Client: The site centres on a target isoleucine whose backbone and side chain are both engaged by my nanobody's CDR1 loop. The target is a bacterial phosphoribosylglycinamide formyltransferase, possibly just one domain.

Target sequence: MSIMNDLKKVLLDVNISLTELAEALSKKLGKRYSMQNLSNKLRNETITHREMLVIADILGYDLQFIRKKNNQ

Starting nanobody: QVQLQESGGGLVQPGGSLRLSCAASGYTSLLFIDNWVRQAPGEGREWVSGISLLDGTTYYADSVKGRFTIARDNVKNTLYLLMDSLKSDDTAVYYCARTRWRLPGSVNADYWGQGTQVTVSS

Structure prediction before any mutation:
């Protein structure tokens, strides 16, 4: 399971392109993100938790740890 | 799914003021633009005002600039239009409408409310 694949599913569900997301992320963080830069960070898993929290906020999602349901 | 519900319309004298509200529920993204669009009897739809959920930037049609104020309460997920110095040609059904990013000034939106009637008459 990759963060890139999880994010792609969300983007498809809400009909938002990675280009649009990169532009909004740039505005929120006050630094430049291209679609290619964001894609590379997601694929290589070098995206930071801070960046992912802002992405989730833009998209209207929360990031959470969810407890496993088995008896561990 | 997004649901929009307008309220606050009514009858008002020229020069009067009115505040419209639009309660939103369902999915919300900072990439939406919230808009007011109006339609007078026998006319096409006219975009009135918009606000970016991302950074709060506001937009106004020239016909309402200086008289109308758009605002949003993010906690209540509610859009407002404060209309001052109303004129008879402001008479219309007012719709709230939610568009995606990059479409301020458009009368084409992804989500629409049912509309609320504003009538300016002496």

Consultant: That is target I58, numbering each chain sequentially with no antibody scheme. All the structures and binding effects we discuss are computed, not measured.

Client: My changes are all in the binder. S29 hydrogen-bonds to the backbone of target I58, and L31 rests against target I16 and I58. Is binding gained or reduced with S29T+L31F?

Consultant: Reduced, by prediction. The candidate has no reliable placement, so contacts cannot explain why. Both side chains grow, but their effects cannot be separated. The start remains our baseline, the design each candidate builds on until one does better.

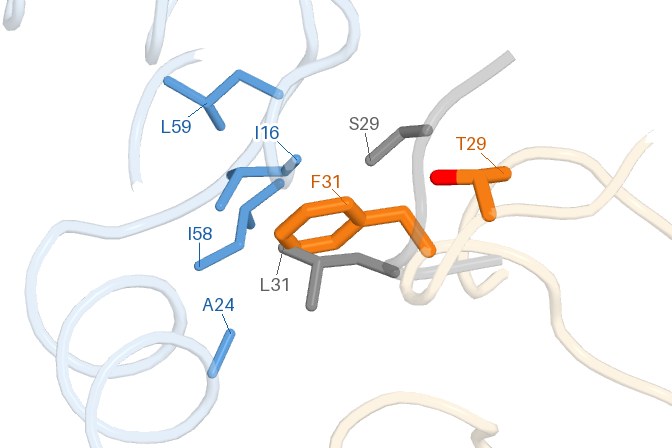
Binder changes S29T+L31F beside target I16, A24, I58 and L59, with old side chains gray, new ones orange and target residues blue. Only one of the repeated predictions is pictured each time, with dashes for its possible hydrogen bonds; the text follows the consensus of the predictions, so the two can differ.

Client: L31 touches target I16 and I58, while W101 in CDR3 lies against target E23 and A24. Could L31F+W101F weaken the interaction?

Consultant: Yes, it is predicted to weaken it, and no dependable arrangement emerges. Phenylalanine at 101 stays aromatic but lacks tryptophan's breadth and ring NH, which may contribute.

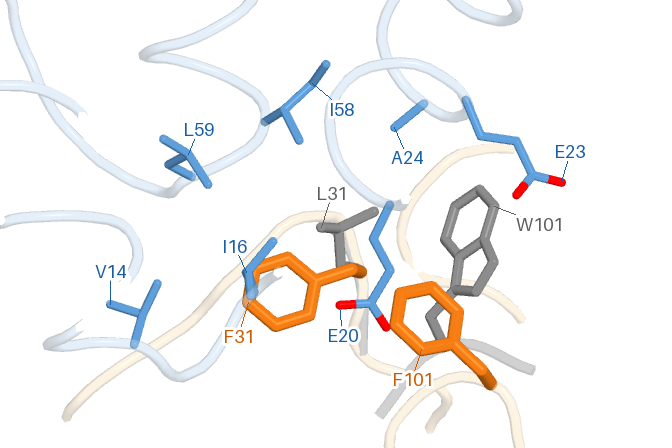
L31F+W101F overlaid on the baseline pose, near target I16, E20, E23, A24 and I58.

Client: S29 bonds to the target's I58 backbone, and R102 forms a salt bridge with target E23. What is the expected outcome of S29D+R102T?

Consultant: Likely impaired relative to the baseline. The new contacts are uncertain, but aspartate would bring a charge near the target's hydrophobic V14, I16 and L59, where shedding water could be costly.

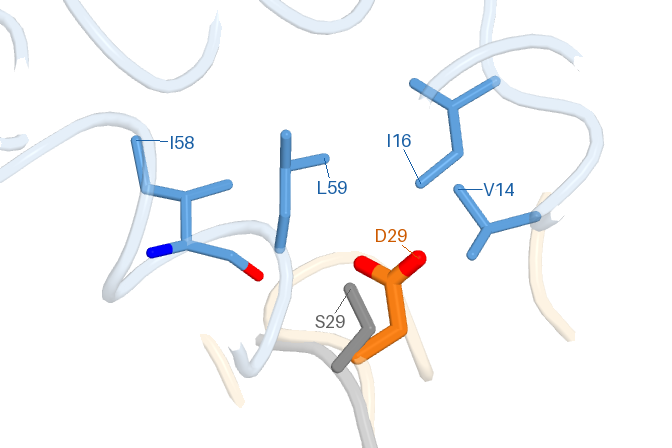
S29D overlaid on the baseline pose, near target V14, I16, I58 and L59.

Client: S29 has that backbone bond, and L54 in CDR2 leans on target A24, K27 and K28. With S29M+L54Q, is binding tightened or loosened?

Consultant: Loosened, by the look of the prediction, with no trustworthy geometry. Methionine may be too long for its space, and polar glutamine may suit the alanine and lysine stems less well than leucine.

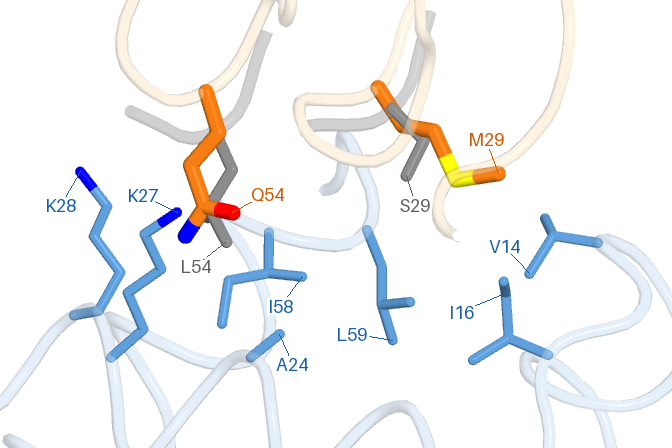
S29M+L54Q with target V14, A24, K27, K28, I58 and L59.

Client: L31 meets target I16 and I58, and W101 meets target E23 and A24. L31F+W101I: keep or toss?

Consultant: Toss; predicted binding worsens, and the placement is unresolved. Branched isoleucine may be a poor substitute for a flat ring against the helix, though neither change is tested alone.

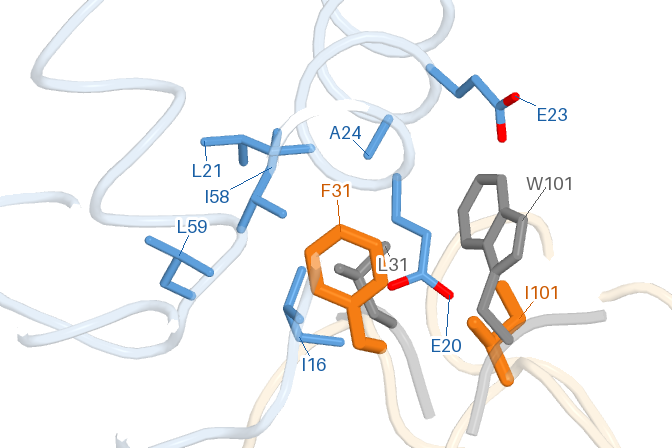
L31F+W101I with target I16, E20, L21, E23, A24 and I58.

Client: L30 contacts target D57 and I58, with a backbone-to-backbone hydrogen bond to I58. D55 pairs with target K27. Tell me what L30D+D55Y does to affinity.

Consultant: It lowers predicted affinity. Without a credible pose I can only infer a charge problem: the candidate puts an acid near target D57 and removes the one that complements K27.

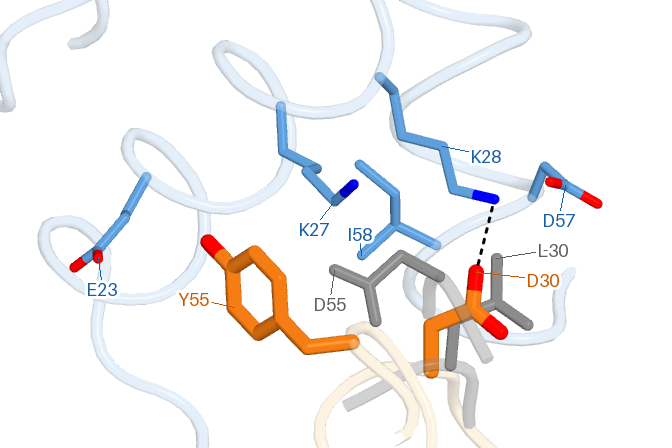
L30D+D55Y with target K27, K28, D57 and I58.

Client: S29 bonds to the target's I58 backbone, while F32 has no consistent target contact. Is binding gained or reduced with S29T+F32Y?

Consultant: Gained, by prediction, so this becomes the baseline. T29 nestles against target V14, I16 and L59, and binder W101 gains a hydrogen bond to target E20. Threonine's extra methyl plausibly suits that hydrophobic patch. Y32 still makes no lasting contact but might influence loop shape, so the credit belongs to the pair.

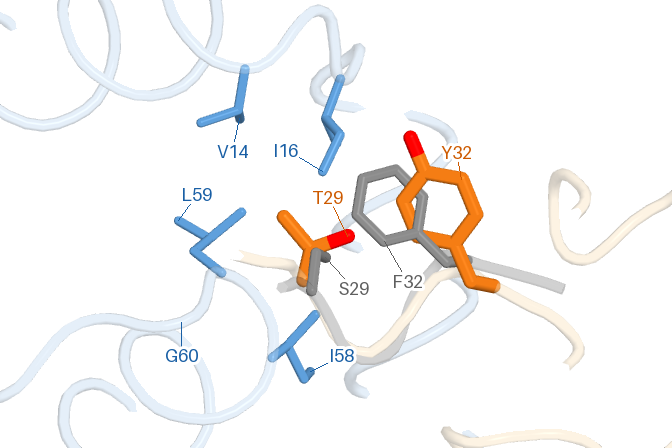
S29T+F32Y with target V14, I16, I58 and L59.

Client: In this baseline, L31 touches target I16 and I58, and R100 forms a salt bridge with target E20. Could L31Y+R100Q weaken the interaction?

Consultant: Yes, the prediction is much weaker, with no reliable docking. Tyrosine may push a hydroxyl into hydrophobic surroundings, while glutamine gives up the charge pairing with E20.

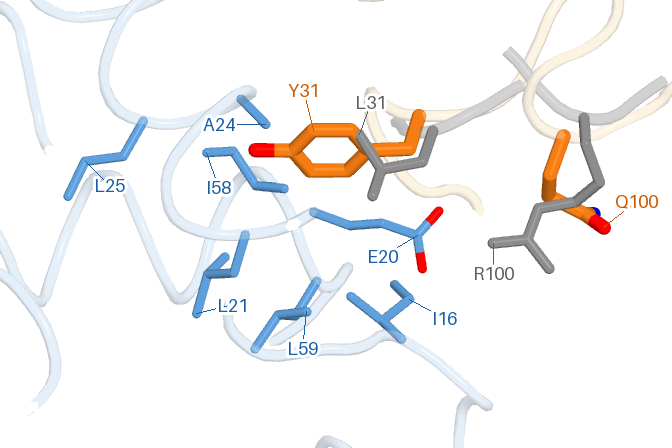
L31Y+R100Q overlaid on the baseline pose, near target I16, E20, L21, A24 and I58.

Client: L54 contacts target A24, K27 and K28. W101 lies along target E20, E23 and A24, hydrogen-bonding to E20. What should I expect from L54Y+W101S?

Consultant: Binding is expected to be severely impaired, and the pose is undetermined. Serine cannot replace tryptophan's broad surface, and tyrosine may be too bulky at 54.

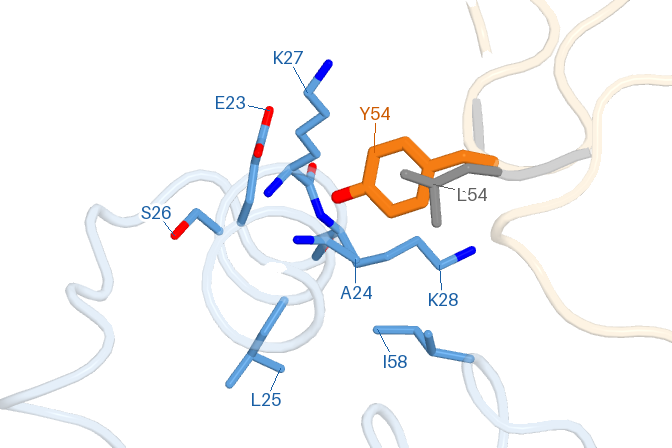
L54Y overlaid on the baseline pose, near target A24, K27 and K28.

Client: L54 has those same contacts, and R102 pairs with target E23. With L54V+R102K, is binding tightened or loosened?

Consultant: Loosened, as modelled. K102 preserves the salt bridge. V54 still touches target K27 and K28 and adds a backbone hydrogen bond to K28, but no longer reaches A24. That shorter reach may be the cost, although lysine could contribute too.

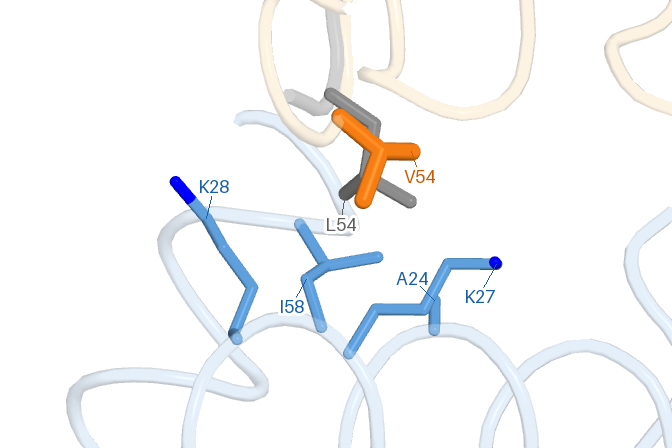
L54V with target A24, K27, K28 and I58.

Client: T28 only grazes target L59 and G60, and R102 has its bridge to target E23. T28Q+R102N: keep or toss?

Consultant: Keep; predicted binding improves, and both changes join the baseline. Q28 brushes the same residues, while N102 has no stable target contact. The contacts do not explain the gain, but they suggest the bridge is dispensable, perhaps because exposed charges are already well served by water.

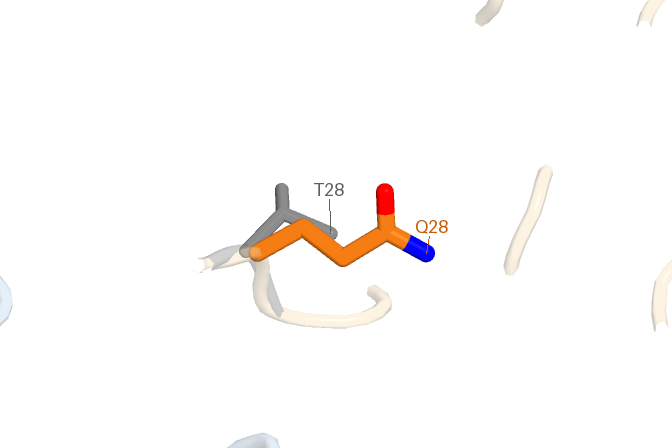
T28Q, with no target residue near enough to be drawn.

Client: L30 contacts target D57 and I58 and bonds to the I58 backbone. W101 covers target E20, E23 and A24 and bonds to E20. What does L30M+W101E do to affinity?

Consultant: It lowers computed affinity sharply. M30 retains leucine's contacts and backbone bond, whereas E101 makes no sustained contact. That points toward position 101, where an acid loses the ring's packing and is probably repelled by the target's glutamates.

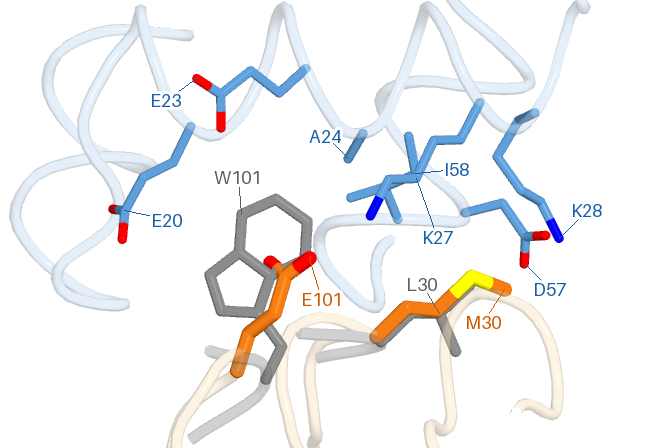
L30M+W101E with target E20, E23, A24, D57 and I58.

Client: L30 sits on target D57 and I58, and R100 now only skims target N15. Is binding gained or reduced with L30G+R100K?

Consultant: Greatly reduced, by prediction, with no convincing placement. Lysine keeps the charge at a marginal contact, so I suspect the glycine, which removes packing and may loosen the backbone that bonds to I58.

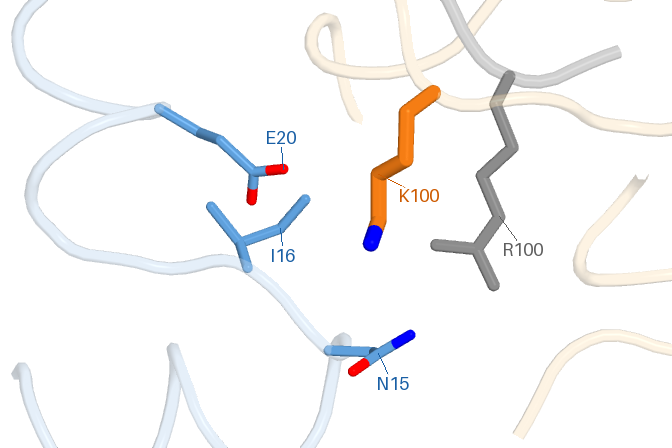
R100K with target N15, I16 and E20.

Client: Y27 rests on target V14, G60 and Y61 and hydrogen-bonds to the target's L59 backbone. L54 meets target A24, K27 and K28. Could Y27N+L54G weaken the interaction?

Consultant: Yes, it is expected to weaken it greatly. The new contacts cannot be assigned, but shrinking both residues probably strips packing from separate parts of the interface.

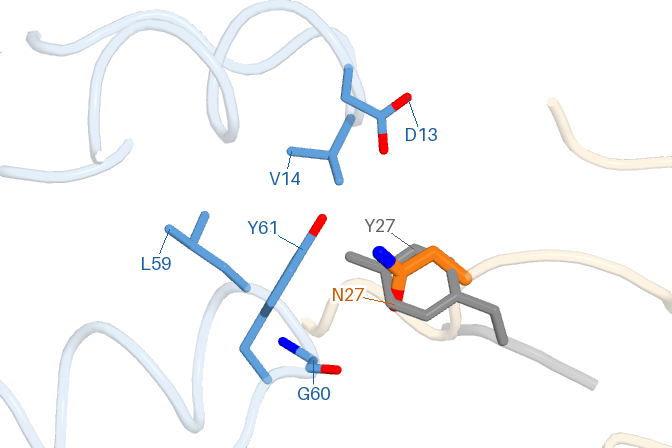
Y27N with target V14, L59, G60 and Y61.

Client: L31 touches target I16 and I58, while the binder's T58 has no regular target contact. What is the expected outcome of L31F+T58I?

Consultant: Likely improved, making this the baseline. F31 keeps target I16 and I58 and also reaches E20, L21 and A24, apparently filling the space between the helices. Binder I58 makes no persistent contact. Binder L54 gains a backbone hydrogen bond to target K28, while T29 loses target I16.

The ring is the plausible contributor, but it is not isolated. Earlier candidates containing L31F fare worse, even one with S29T and an intact W101, so its value seems to depend on the surrounding sequence.

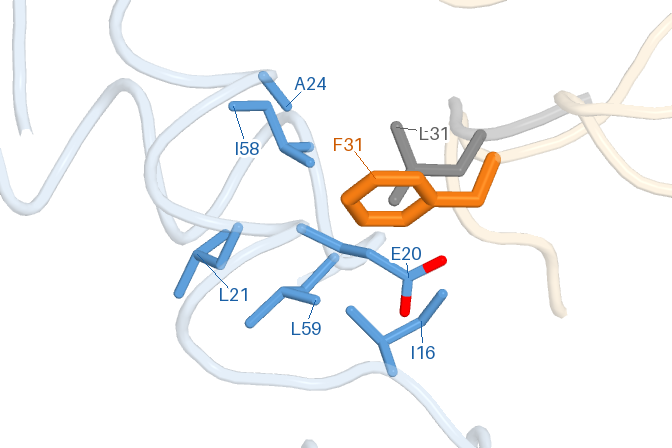
L31F with target I16, E20, L21, A24 and I58.

Client: F31 now occupies that space, and Y27 contacts target V14, G60, Y61 and the L59 backbone. With Y27L+F31S, is binding tightened or loosened?

Consultant: Greatly loosened, going by the prediction, and no clear binding mode appears. Serine would leave the hydrophobic space largely empty, while leucine lacks tyrosine's flat ring and hydroxyl.

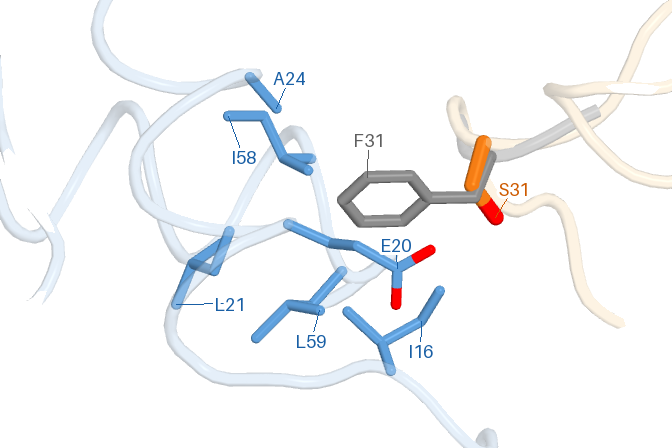
F31S overlaid on the baseline pose, near target I16, E20, L21, A24 and I58.

Client: L30 still lies against target D57 and I58, and D55 pairs with target K27. L30Y+D55Y: keep or toss?

Consultant: Toss; modelled binding worsens greatly, and the arrangement is uncertain. Tyrosine may crowd position 30, and it cannot form the salt bridge at 55. Both candidates containing D55Y fare worse, but both also alter L30.

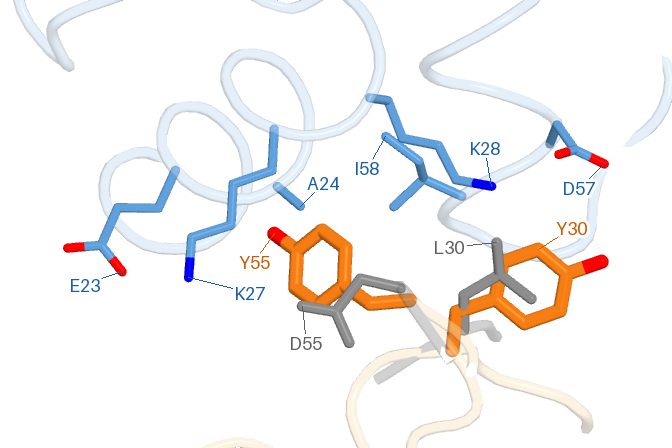
L30Y+D55Y with target K27, K28, D57 and I58.

Client: T29 touches target V14 and L59. W101 lies against target E20 and E23, bonding to E20. Tell me what T29V+W101K does to affinity.

Consultant: It lowers predicted affinity steeply, leaving no dependable pose. Valine keeps threonine's shape but loses its hydroxyl. Lysine offers the glutamates an opposite charge, yet that may not replace a rigid ring that both packs and donates a hydrogen bond.

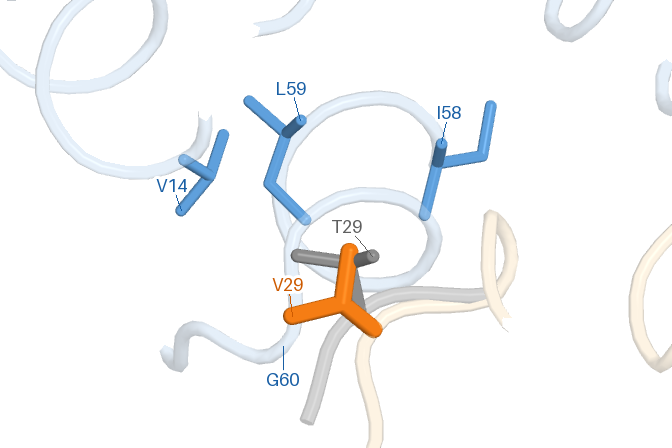
T29V with target V14, I58, L59 and G60.

Client: Which design comes out best overall?

Consultant: The one carrying T28Q+S29T+L31F+F32Y+T58I+R102N. It is predicted to bind far better than the start, with a confidently modelled interface.

Final nanobody: QVQLQESGGGLVQPGGSLRLSCAASGYQTLFYIDNWVRQAPGEGREWVSGISLLDGTIYYADSVKGRFTIARDNVKNTLYLLMDSLKSDDTAVYYCARTRWNLPGSVNADYWGQGTQVTVSS

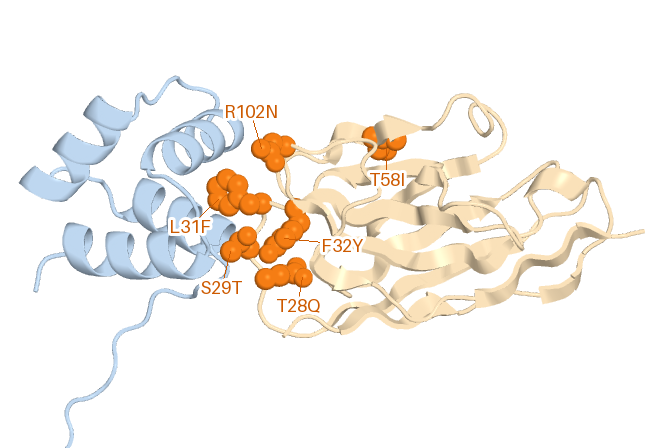
The whole final complex, with the target pale blue, the binder pale orange and side chains that differ from the start as orange spheres.

Client: What does this target want from a binder?

Consultant: The predictions favor a CDR1 that combines hydrophobic packing with hydrogen bonds to the target's backbone. That means tyrosine at 27 against target V14, G60 and Y61, bonding to L59; a small threonine at 29 beside target V14 and L59; and leucine at 30, its backbone paired with target I58. Position 31 suits a hydrophobic residue, with phenylalanine reaching target L21 and A24 in the final sequence.

Along the neighbouring helix, they favor leucine at 54 for target A24 and K28, an acid at 55 for target K27, and tryptophan at 101 for target E20 and E23. A salt bridge from 102 appears unnecessary.

They argue against acids at 29, 30 or 101, shrinking 27, 30, 31 or 54, and replacing W101, since every candidate that does any of these fares worse. Because the changes come in pairs, each single-position preference remains an inference.